The target is the HTH asnC-type domain-containing protein.

Target sequence: MSATPYTPDSFDRAILAILQRDNATPQREIAEAVSLSAPAVQRRIKCLEETGVIRANVAVLDQARLGRPLTIMVEARVAGEQPHRVAPFRRRVQEDPAVQQCYAITGDAGFPLILTAASMEQYEAISERLFGNDDNIERFRTAVALSTLKRGLDVPLAE

Starting binder sequence: MRRLRATAFARRLPDGGVQAELEYHTKSGKLSWITLRVDPGDPHFEELRALAQDPNAEPRRHPNDEAVLRLFDRILRRHGLEPLRVTARVARR

This is the structural model for those sequences.
Amino acid sequence: MSATPYTPDSFDRAILAILQRDNATPQREIAEAVSLSAPAVQRRIKCLEETGVIRANVAVLDQARLGRPLTIMVEARVAGEQPHRVAPFRRRVQEDPAVQQCYAITGDAGFPLILTAASMEQYEAISERLFGNDDNIERFRTAVALSTLKRGLDVPLAE
Amino acid sequence: MRRLRATAFARRLPDGGVQAELEYHTKSGKLSWITLRVDPGDPHFEELRALAQDPNAEPRRHPNDEAVLRLFDRILRRHGLEPLRVTARVARR
Repeated sequence: MSATPYTPDSFDRAILAILQRDNATPQREIAEAVSLSAPAVQRRIKCLEETGVIRANVAVLDQARLGRPLTIMVEARVAGEQPHRVAPFRRRVQEDPAVQQCYAITGDAGFPLILTAASMEQYEAISERLFGNDDNIERFRTAVALSTLKRGLDVPLAE
Repeated sequence: MRRLRATAFARRLPDGGVQAELEYHTKSGKLSWITLRVDPGDPHFEELRALAQDPNAEPRRHPNDEAVLRLFDRILRRHGLEPLRVTARVARR
């Protein structure tokens, strides 16, 4: 179901800024901070969720503490971009929990991916199942993150 | 046990960094690279730079492959990473 178009107003953006820093902030504290009643905040949050401005409420995990210390960036290049040629790859990417992100980009028929892995040996196996048996994947390039300087999904809200 | 053969080489980058590359074909025949960039101030910078080709030189594979591979491997291990299972190939000139 696609979301109904909705443009957040200044109150909505203030609420989102608080939630983006700490989604567990009590609605009463949000209401005080944005100068609305708690019921008004509740209605606005529900609307933001129903319209899809808030896409999900999930925990952010520390991958290293969970045995997946590697962040690996891959640029995969396809021979053809037609939907039917890409669909098998798209499905594999969508279904593989090692794939954190994948994008179709402008330019050279590329699909950048961000993966997590426990080891380089595991990465070899991941790369074989994602890329190895697909004739439409011409080649791929791997960069292994040595450290994480910043990783986040925050959206600037012009606070 | 070795299943992949790779060339490993390093080159100096125009901005002053050095890049090591492992180029190989997977079991399924896909061409792949693993790259590692090292900047001045990194503990391995001078050693990798000494092995590096000029950025304007004609690309070629040459006898430094094993030295680059061992250094690549040491950098990976310093960061807690295991090496890929690849064997350096002697480059043709």

All structures and binding effects described here are computed, and none has been measured.

## Variant 1: positions 33, 35 and 63

The binder receives Trp33→Tyr and Thr35→Ser in its third strand and Pro63→Ala in a loop. Together they are predicted to be neutral. Neither the starting design nor the variant has a reliable placement on the target, so there are no contacts to compare. The starting design remains the parent.

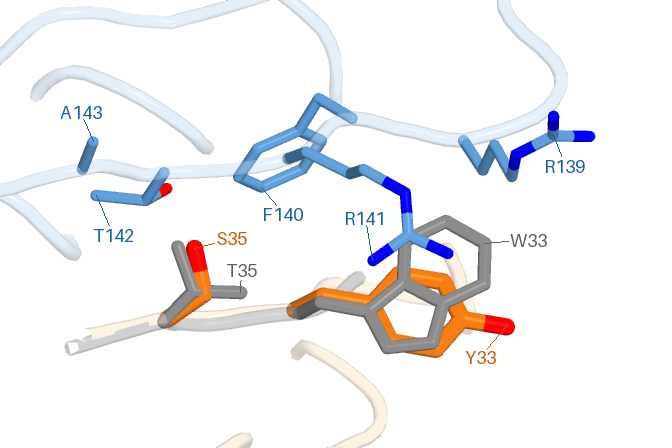
Trp33→Tyr and Thr35→Ser with target residues Arg139 to Ala143, showing old side chains in gray, new ones in orange and the target's residues in blue. Dashes in these pictures mark polar contacts in a single prediction; only those that persist from model to model count as bonds in the text.

## Variant 2: positions 28, 31 and 34

Ser28→Glu in a binder loop is combined with Leu31→Gly and Ile34→Lys in the third strand. The variant ranks worse. Its placement is also uncertain, so contacts cannot explain the decline, and the replacements are dropped.

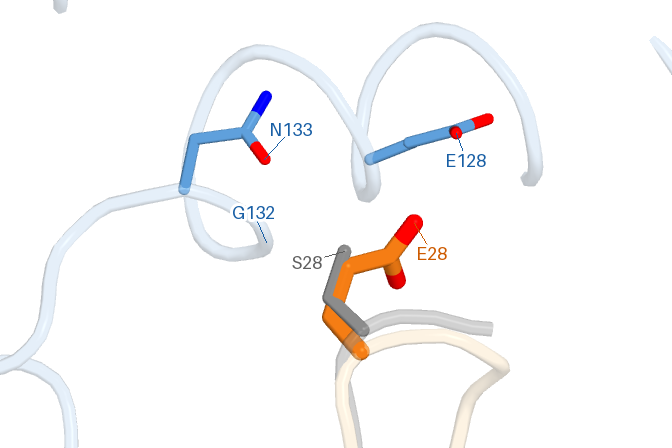
Ser28→Glu with target Glu128, Gly132 and Asn133.

## Variant 3: positions 34, 76 and 81

The binder replacements are Ile34→Leu in the third strand, Leu76→Met in the second helix and Leu81→Ile in a loop. Predicted affinity is much higher, and this variant becomes the parent.

The binder now has a well-defined position, with all three new side chains resting against target Met120. Leu34 also reaches target Thr142, and Ile81 reaches target Leu70. Each replacement stays hydrophobic while changing shape, which suggests that a better fit around the nonpolar methionine anchors the complex. Their individual shares cannot be separated.

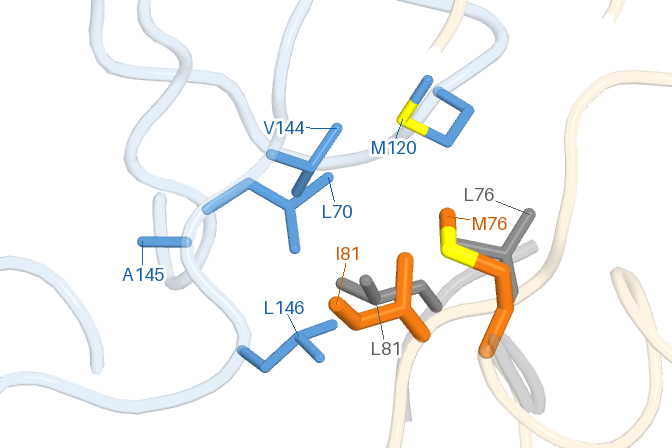
Leu81→Ile and Leu76→Met with target Leu70, Met120, Val144, Ala145 and Leu146.

## Variant 4: positions 23 and 34

Glu23→Ala in the binder's second strand accompanies the reversion Leu34→Ile. The modelled interface deteriorates, and the parent is kept.

Position 23 has no consistent target contact with either residue. Ile34 still meets target Thr142 but loses Met120, and neighbouring binder Thr35 loses its hydrogen bond to the Thr142 backbone. Isoleucine branches closer to the backbone than leucine and may fill this space less well, making it the likelier cause of the decline.

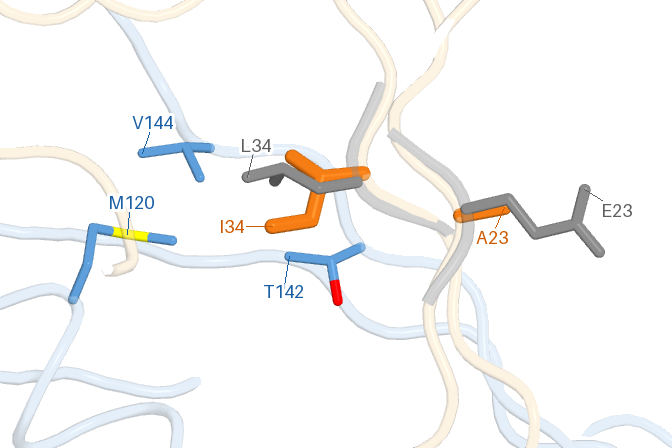
Leu34→Ile and Glu23→Ala with target Met120, Thr142 and Val144.

## Variant 5: positions 27 and 33

This variant pairs Lys27→Arg in a binder loop with Trp33→Phe in the third strand. It ranks better, and both replacements are carried forward.

Like the lysine, Arg27 forms a salt bridge with target Glu124 and a backbone hydrogen bond to target Glu128. Phe33 keeps the backbone hydrogen bonds to target Phe140 and Thr142 that pair the two proteins' strands. Its smaller ring stays against target Arg141 but leaves Arg139, which binder Leu31 now contacts. Binder Ser32 loses a hydrogen bond to the Phe140 backbone. These shifts do not clearly account for the gain or assign it to either replacement.

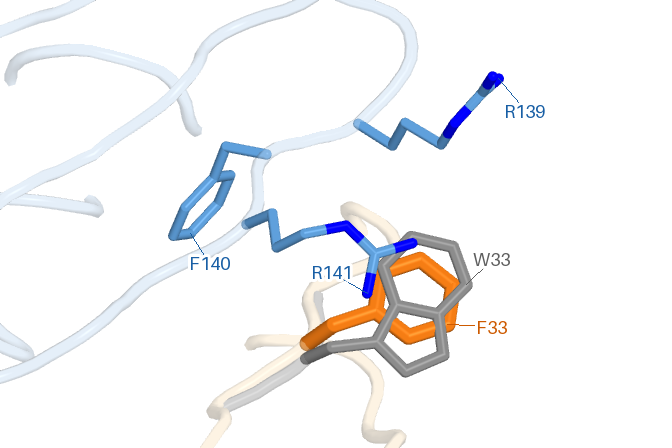
Trp33→Phe with target Arg139, Phe140 and Arg141.

## Variant 6: positions 31, 33 and 36

Leu31→Phe, Phe33→Pro and Leu36→Ile all lie in the binder's third strand. The combination is predicted to be deleterious and is not kept.

Leu31 lay against target Arg139 and paired its backbone with Phe140, whereas Phe31 only grazes both. Pro33 keeps the backbone bond to target Thr142 but loses the one to Phe140, as expected of a residue without an amide hydrogen. Ile36 preserves contact with target Leu146. Binder His79 gains a hydrogen bond to the Leu146 backbone, but binder Lys30 and Thr35 lose their packing with target Ile137 and Arg141, respectively. Frayed strand pairing is a plausible explanation.

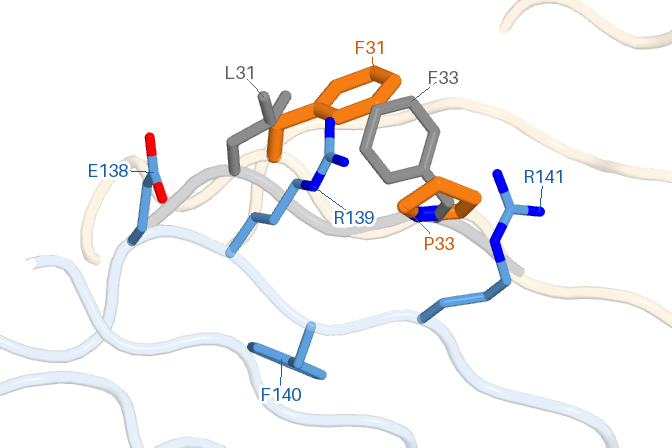
Phe33→Pro and Leu31→Phe with target Glu138, Arg139, Phe140 and Arg141.

## Variant 7: position 33

The single binder replacement Phe33→Tyr leaves predicted affinity about the same. Tyrosine reproduces the backbone bonds to target Phe140 and Thr142 and the contact with Arg141. The added hydroxyl seems tolerated but finds no new partner, and the parent keeps Phe33.

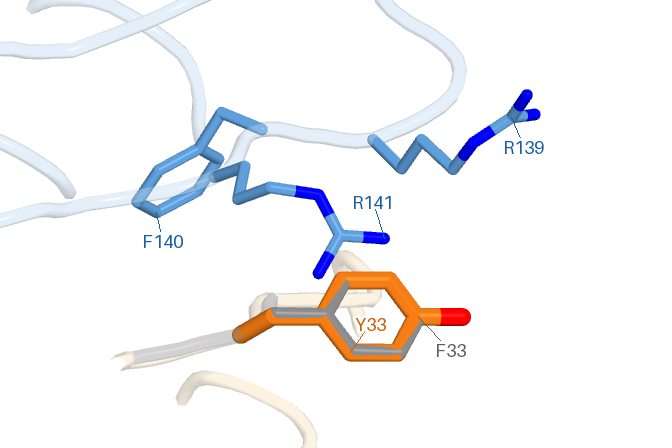
Phe33→Tyr with target Arg139, Phe140 and Arg141.

## Variant 8: position 85

Arg85→Lys, in a binder loop, is predicted to be neutral. The arginine only brushes target Glu121, and the lysine has no lasting target contact. Exchanging one positive side chain for another at this fringe appears to matter little, and Arg85 stays.

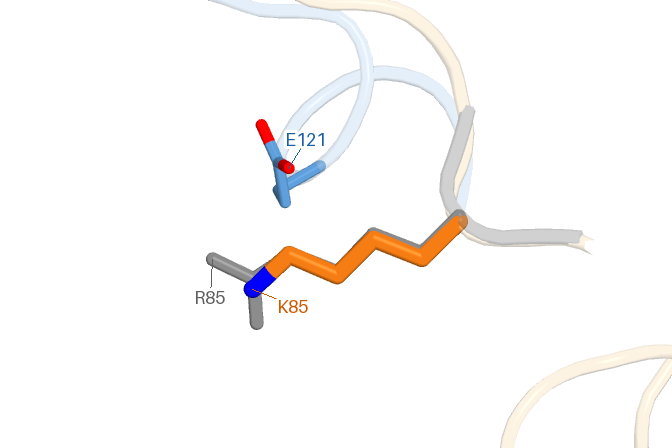
Arg85→Lys with target Glu121.

## Variant 9: positions 21 and 34

Glu21→Tyr in the binder's second strand comes with Leu34→Gly in the third. The variant ranks far worse and is discarded.

Uncharged Tyr21 loses the glutamate's salt bridge with target Arg141. Glycine, having no side chain, leaves target Met120 and scarcely meets Thr142. Binder Thr35 loses its Arg141 contact and its backbone pairing with Thr142, and binder Ser28 loses a hydrogen bond to the target Gly132 backbone. A new contact between binder Ile81 and target Leu146 does not appear to compensate. Either replacement could drive the loss.

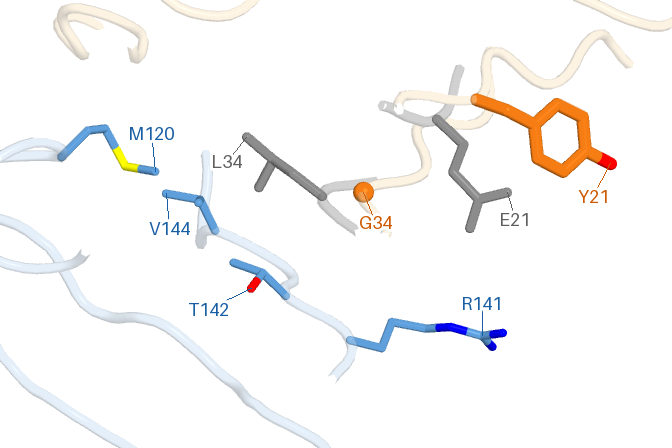
Leu34→Gly and Glu21→Tyr with target Met120, Arg141, Thr142 and Val144.

## Variant 10: positions 36 and 82

With Leu36→Ile in the binder's third strand and Glu82→Tyr in a loop, predicted affinity is lower. The parent stands.

Ile36 meets target Leu146 as leucine did, and position 82 skims target Met120 with either side chain, so local contacts do not explain the result. Elsewhere, binder Ser28 loses its bond to the target Gly132 backbone and binder Thr35 loses contact with target Arg141, possibly reflecting a small shift of the binder.

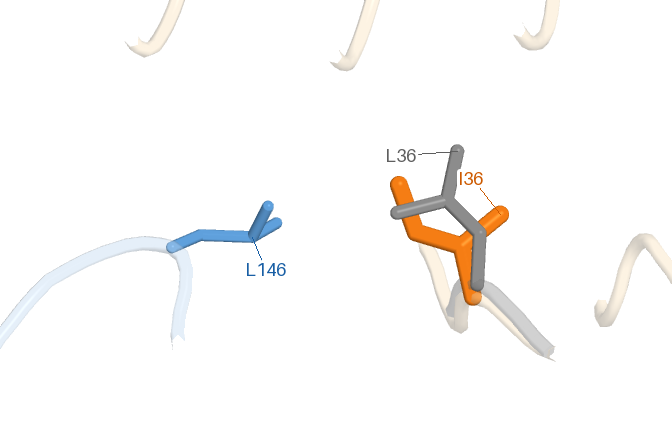
Leu36→Ile with target Leu146.

## Variant 11: positions 36, 84 and 85

Leu36→Val joins two binder loop replacements, Leu84→Ile and Arg85→Glu. The modelled interface deteriorates, so none is retained.

The shorter Val36 hardly reaches target Leu146. Ile84 keeps the leucine's contact with target Glu124 and adds Met120. Position 85 trades a glancing contact with target Glu121 for one with Glu124, bringing a negative charge near an acidic helix. Binder Lys30 gains contact with target Phe131, while binder Thr35 loses target Arg141. Both charge repulsion and reduced packing could contribute.

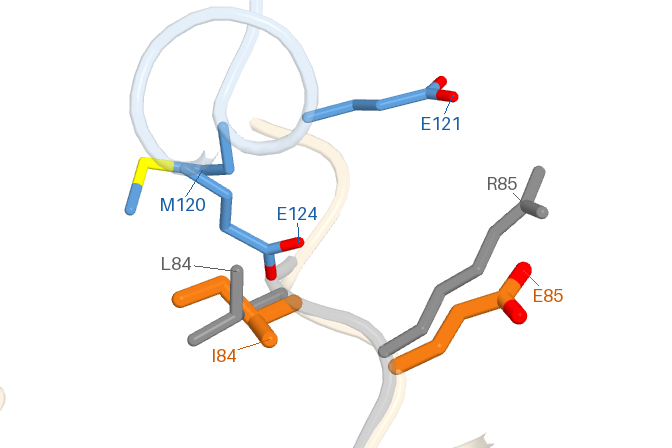
Leu84→Ile and Arg85→Glu with target Met120, Glu121 and Glu124.

## Variant 12: position 32

Ser32→Ala is a single replacement in the binder's third strand. It is predicted to be beneficial, and the variant becomes the parent.

Both residues sit against target Phe140, so no new contact explains the gain. The serine has no hydrogen bond to the target in the parent, however. Removing an unpaired hydroxyl beside an aromatic ring may lower the cost of excluding water, while the methyl group preserves the contact.

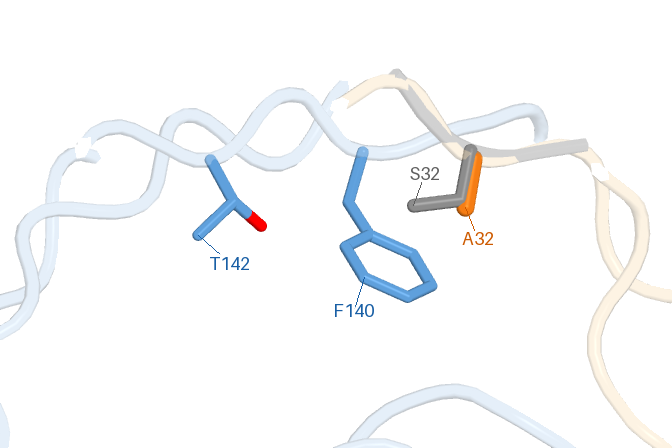
Ser32→Ala with target Phe140 and Thr142.

## Variant 13: positions 21, 24 and 27

Glu21→Lys and Tyr24→Phe in the binder's second strand are combined with Arg27→Phe in the following loop. Predicted affinity is much lower, and the parent is unchanged.

Two salt bridges disappear. Lys21 has the same charge as target Arg141 and no longer engages it. Phe27 lies against target Glu124 and keeps the backbone bond to Glu128, but offers no complementary charge. Position 24 gives up a marginal contact with target Phe140, binder Thr26 loses its hydrogen bond to Glu128, and binder Phe33 loses a contact it has in this parent with target Arg139. The broken charge pairs are the likeliest cause, though neither is tested alone.

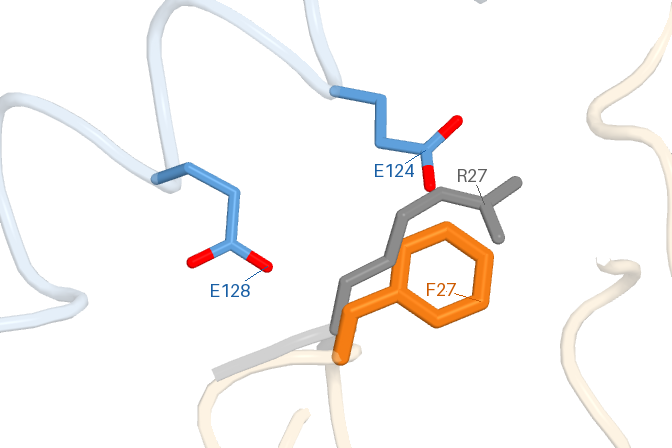
Arg27→Phe with target Glu124 and Glu128.

## Variant 14: positions 21 and 34

The binder takes Glu21→Leu and Leu34→Thr. This pair is predicted to be strongly deleterious and is dropped.

Leu21 makes only a faint contact with target Arg141 in place of the salt bridge. The short, polar Thr34 loses target Met120 and retains little contact with Thr142. Binder Thr35 loses its Arg141 contact and a hydrogen bond to the Thr142 backbone, and binder Leu4 parts from target Glu124. As in variant 9, a charge pair and hydrophobic packing are lost together, so their costs cannot be separated.

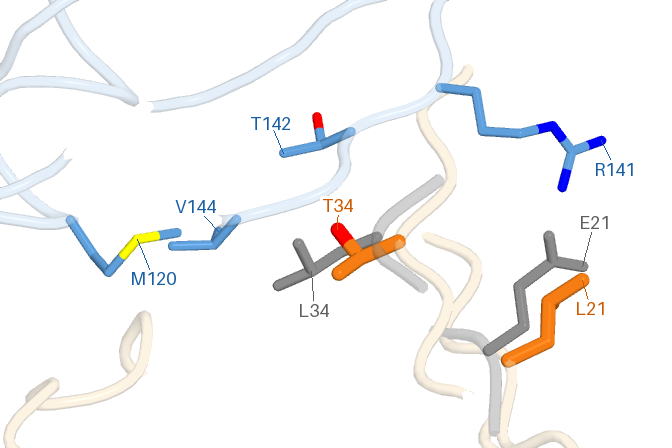
Leu34→Thr and Glu21→Leu with target Met120, Arg141, Thr142 and Val144.

## Variant 15: positions 36 and 84

With Leu36→Ile and Leu84→Met in the binder, the variant ranks about level with the parent, which is kept.

Ile36 here loses consistent contact with target Leu146. Met84 settles against target Met120, whereas Leu84 in this parent only skirts Met120 and Glu124. The two effects may cancel, or both may be small. This result cautions against blaming Leu36→Ile alone for the declines in variants 6 and 10.

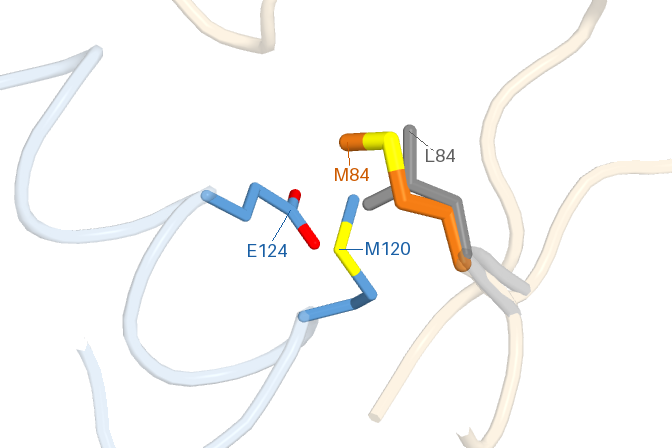
Leu84→Met with target Met120 and Glu124.

## Variant 16: positions 34, 36 and 81

The binder replacements are Leu34→Ile, Leu36→Phe and Ile81→Val. The variant ranks worse and is not adopted.

Ile34 makes only slight contact with target Met120 and Thr142, and binder Thr35 again loses its hydrogen bond to the Thr142 backbone. Phe36 fails to hold the contact with target Leu146. Val81 still meets target Leu70 and Met120, and binder Met76 gains target Val144. The resemblance to variant 4 points toward position 34, although the other replacements may contribute.

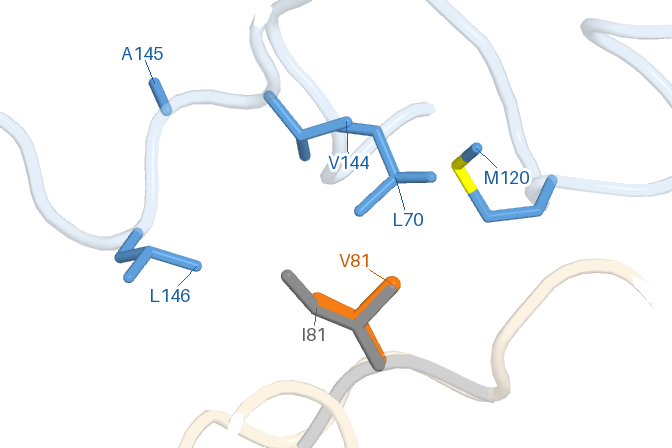
Ile81→Val with target Leu70, Met120, Val144, Ala145 and Leu146.

## The resulting design

Variant 12 is the best overall. It ranks far better than the start and has a confidently modelled interface. It carries Lys27→Arg, Ser32→Ala, Trp33→Phe, Ile34→Leu, Leu76→Met and Leu81→Ile.

Final binder sequence: MRRLRATAFARRLPDGGVQAELEYHTRSGKLAFLTLRVDPGDPHFEELRALAQDPNAEPRRHPNDEAVLRLFDRIMRRHGIEPLRVTARVARR

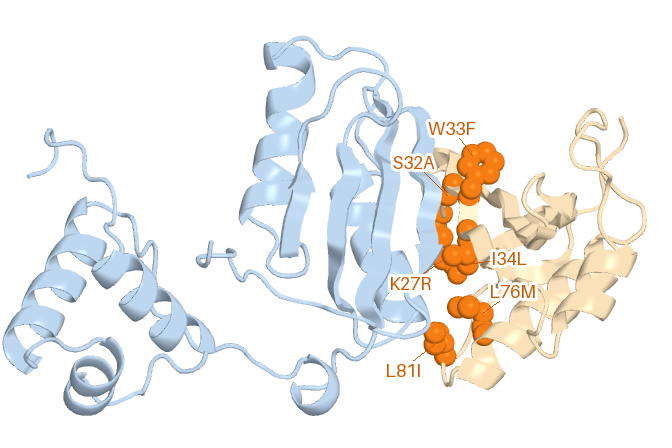
The final complex, with the target in pale blue, the binder in pale orange and side chains that differ from the start as orange spheres.

## What the predictions favor

The predictions favor a binder strand that pairs with target Phe140 and Thr142 through the backbone of positions 31, 33 and 35. Binder Leu31 covers target Arg139, Ala32 suits Phe140 better than serine, and either phenylalanine or tyrosine at 33 lies against Arg141. Proline at 33 removes part of this pairing and is best avoided.

Around target Met120, they favor hydrophobic side chains of the right shape: binder Leu34, Met76 and Ile81. Every variant that replaces Leu34 ranks worse, though always with other replacements present. Binder Leu36 and His79 cover target Leu146, and valine or phenylalanine at 36 weakens that contact.

Charge matching is also favored, with acidic binder Glu21 opposite target Arg141 and basic binder Arg27 opposite target Glu124. Binder Thr26 and Ser28 offer small hydroxyl side chains to target Glu128, and binder Lys30 hydrogen-bonds to the backbone of target Asp134 and Ile137. The largest predicted losses all remove Glu21 together with either Leu34 or Arg27, so those three are the first residues to preserve.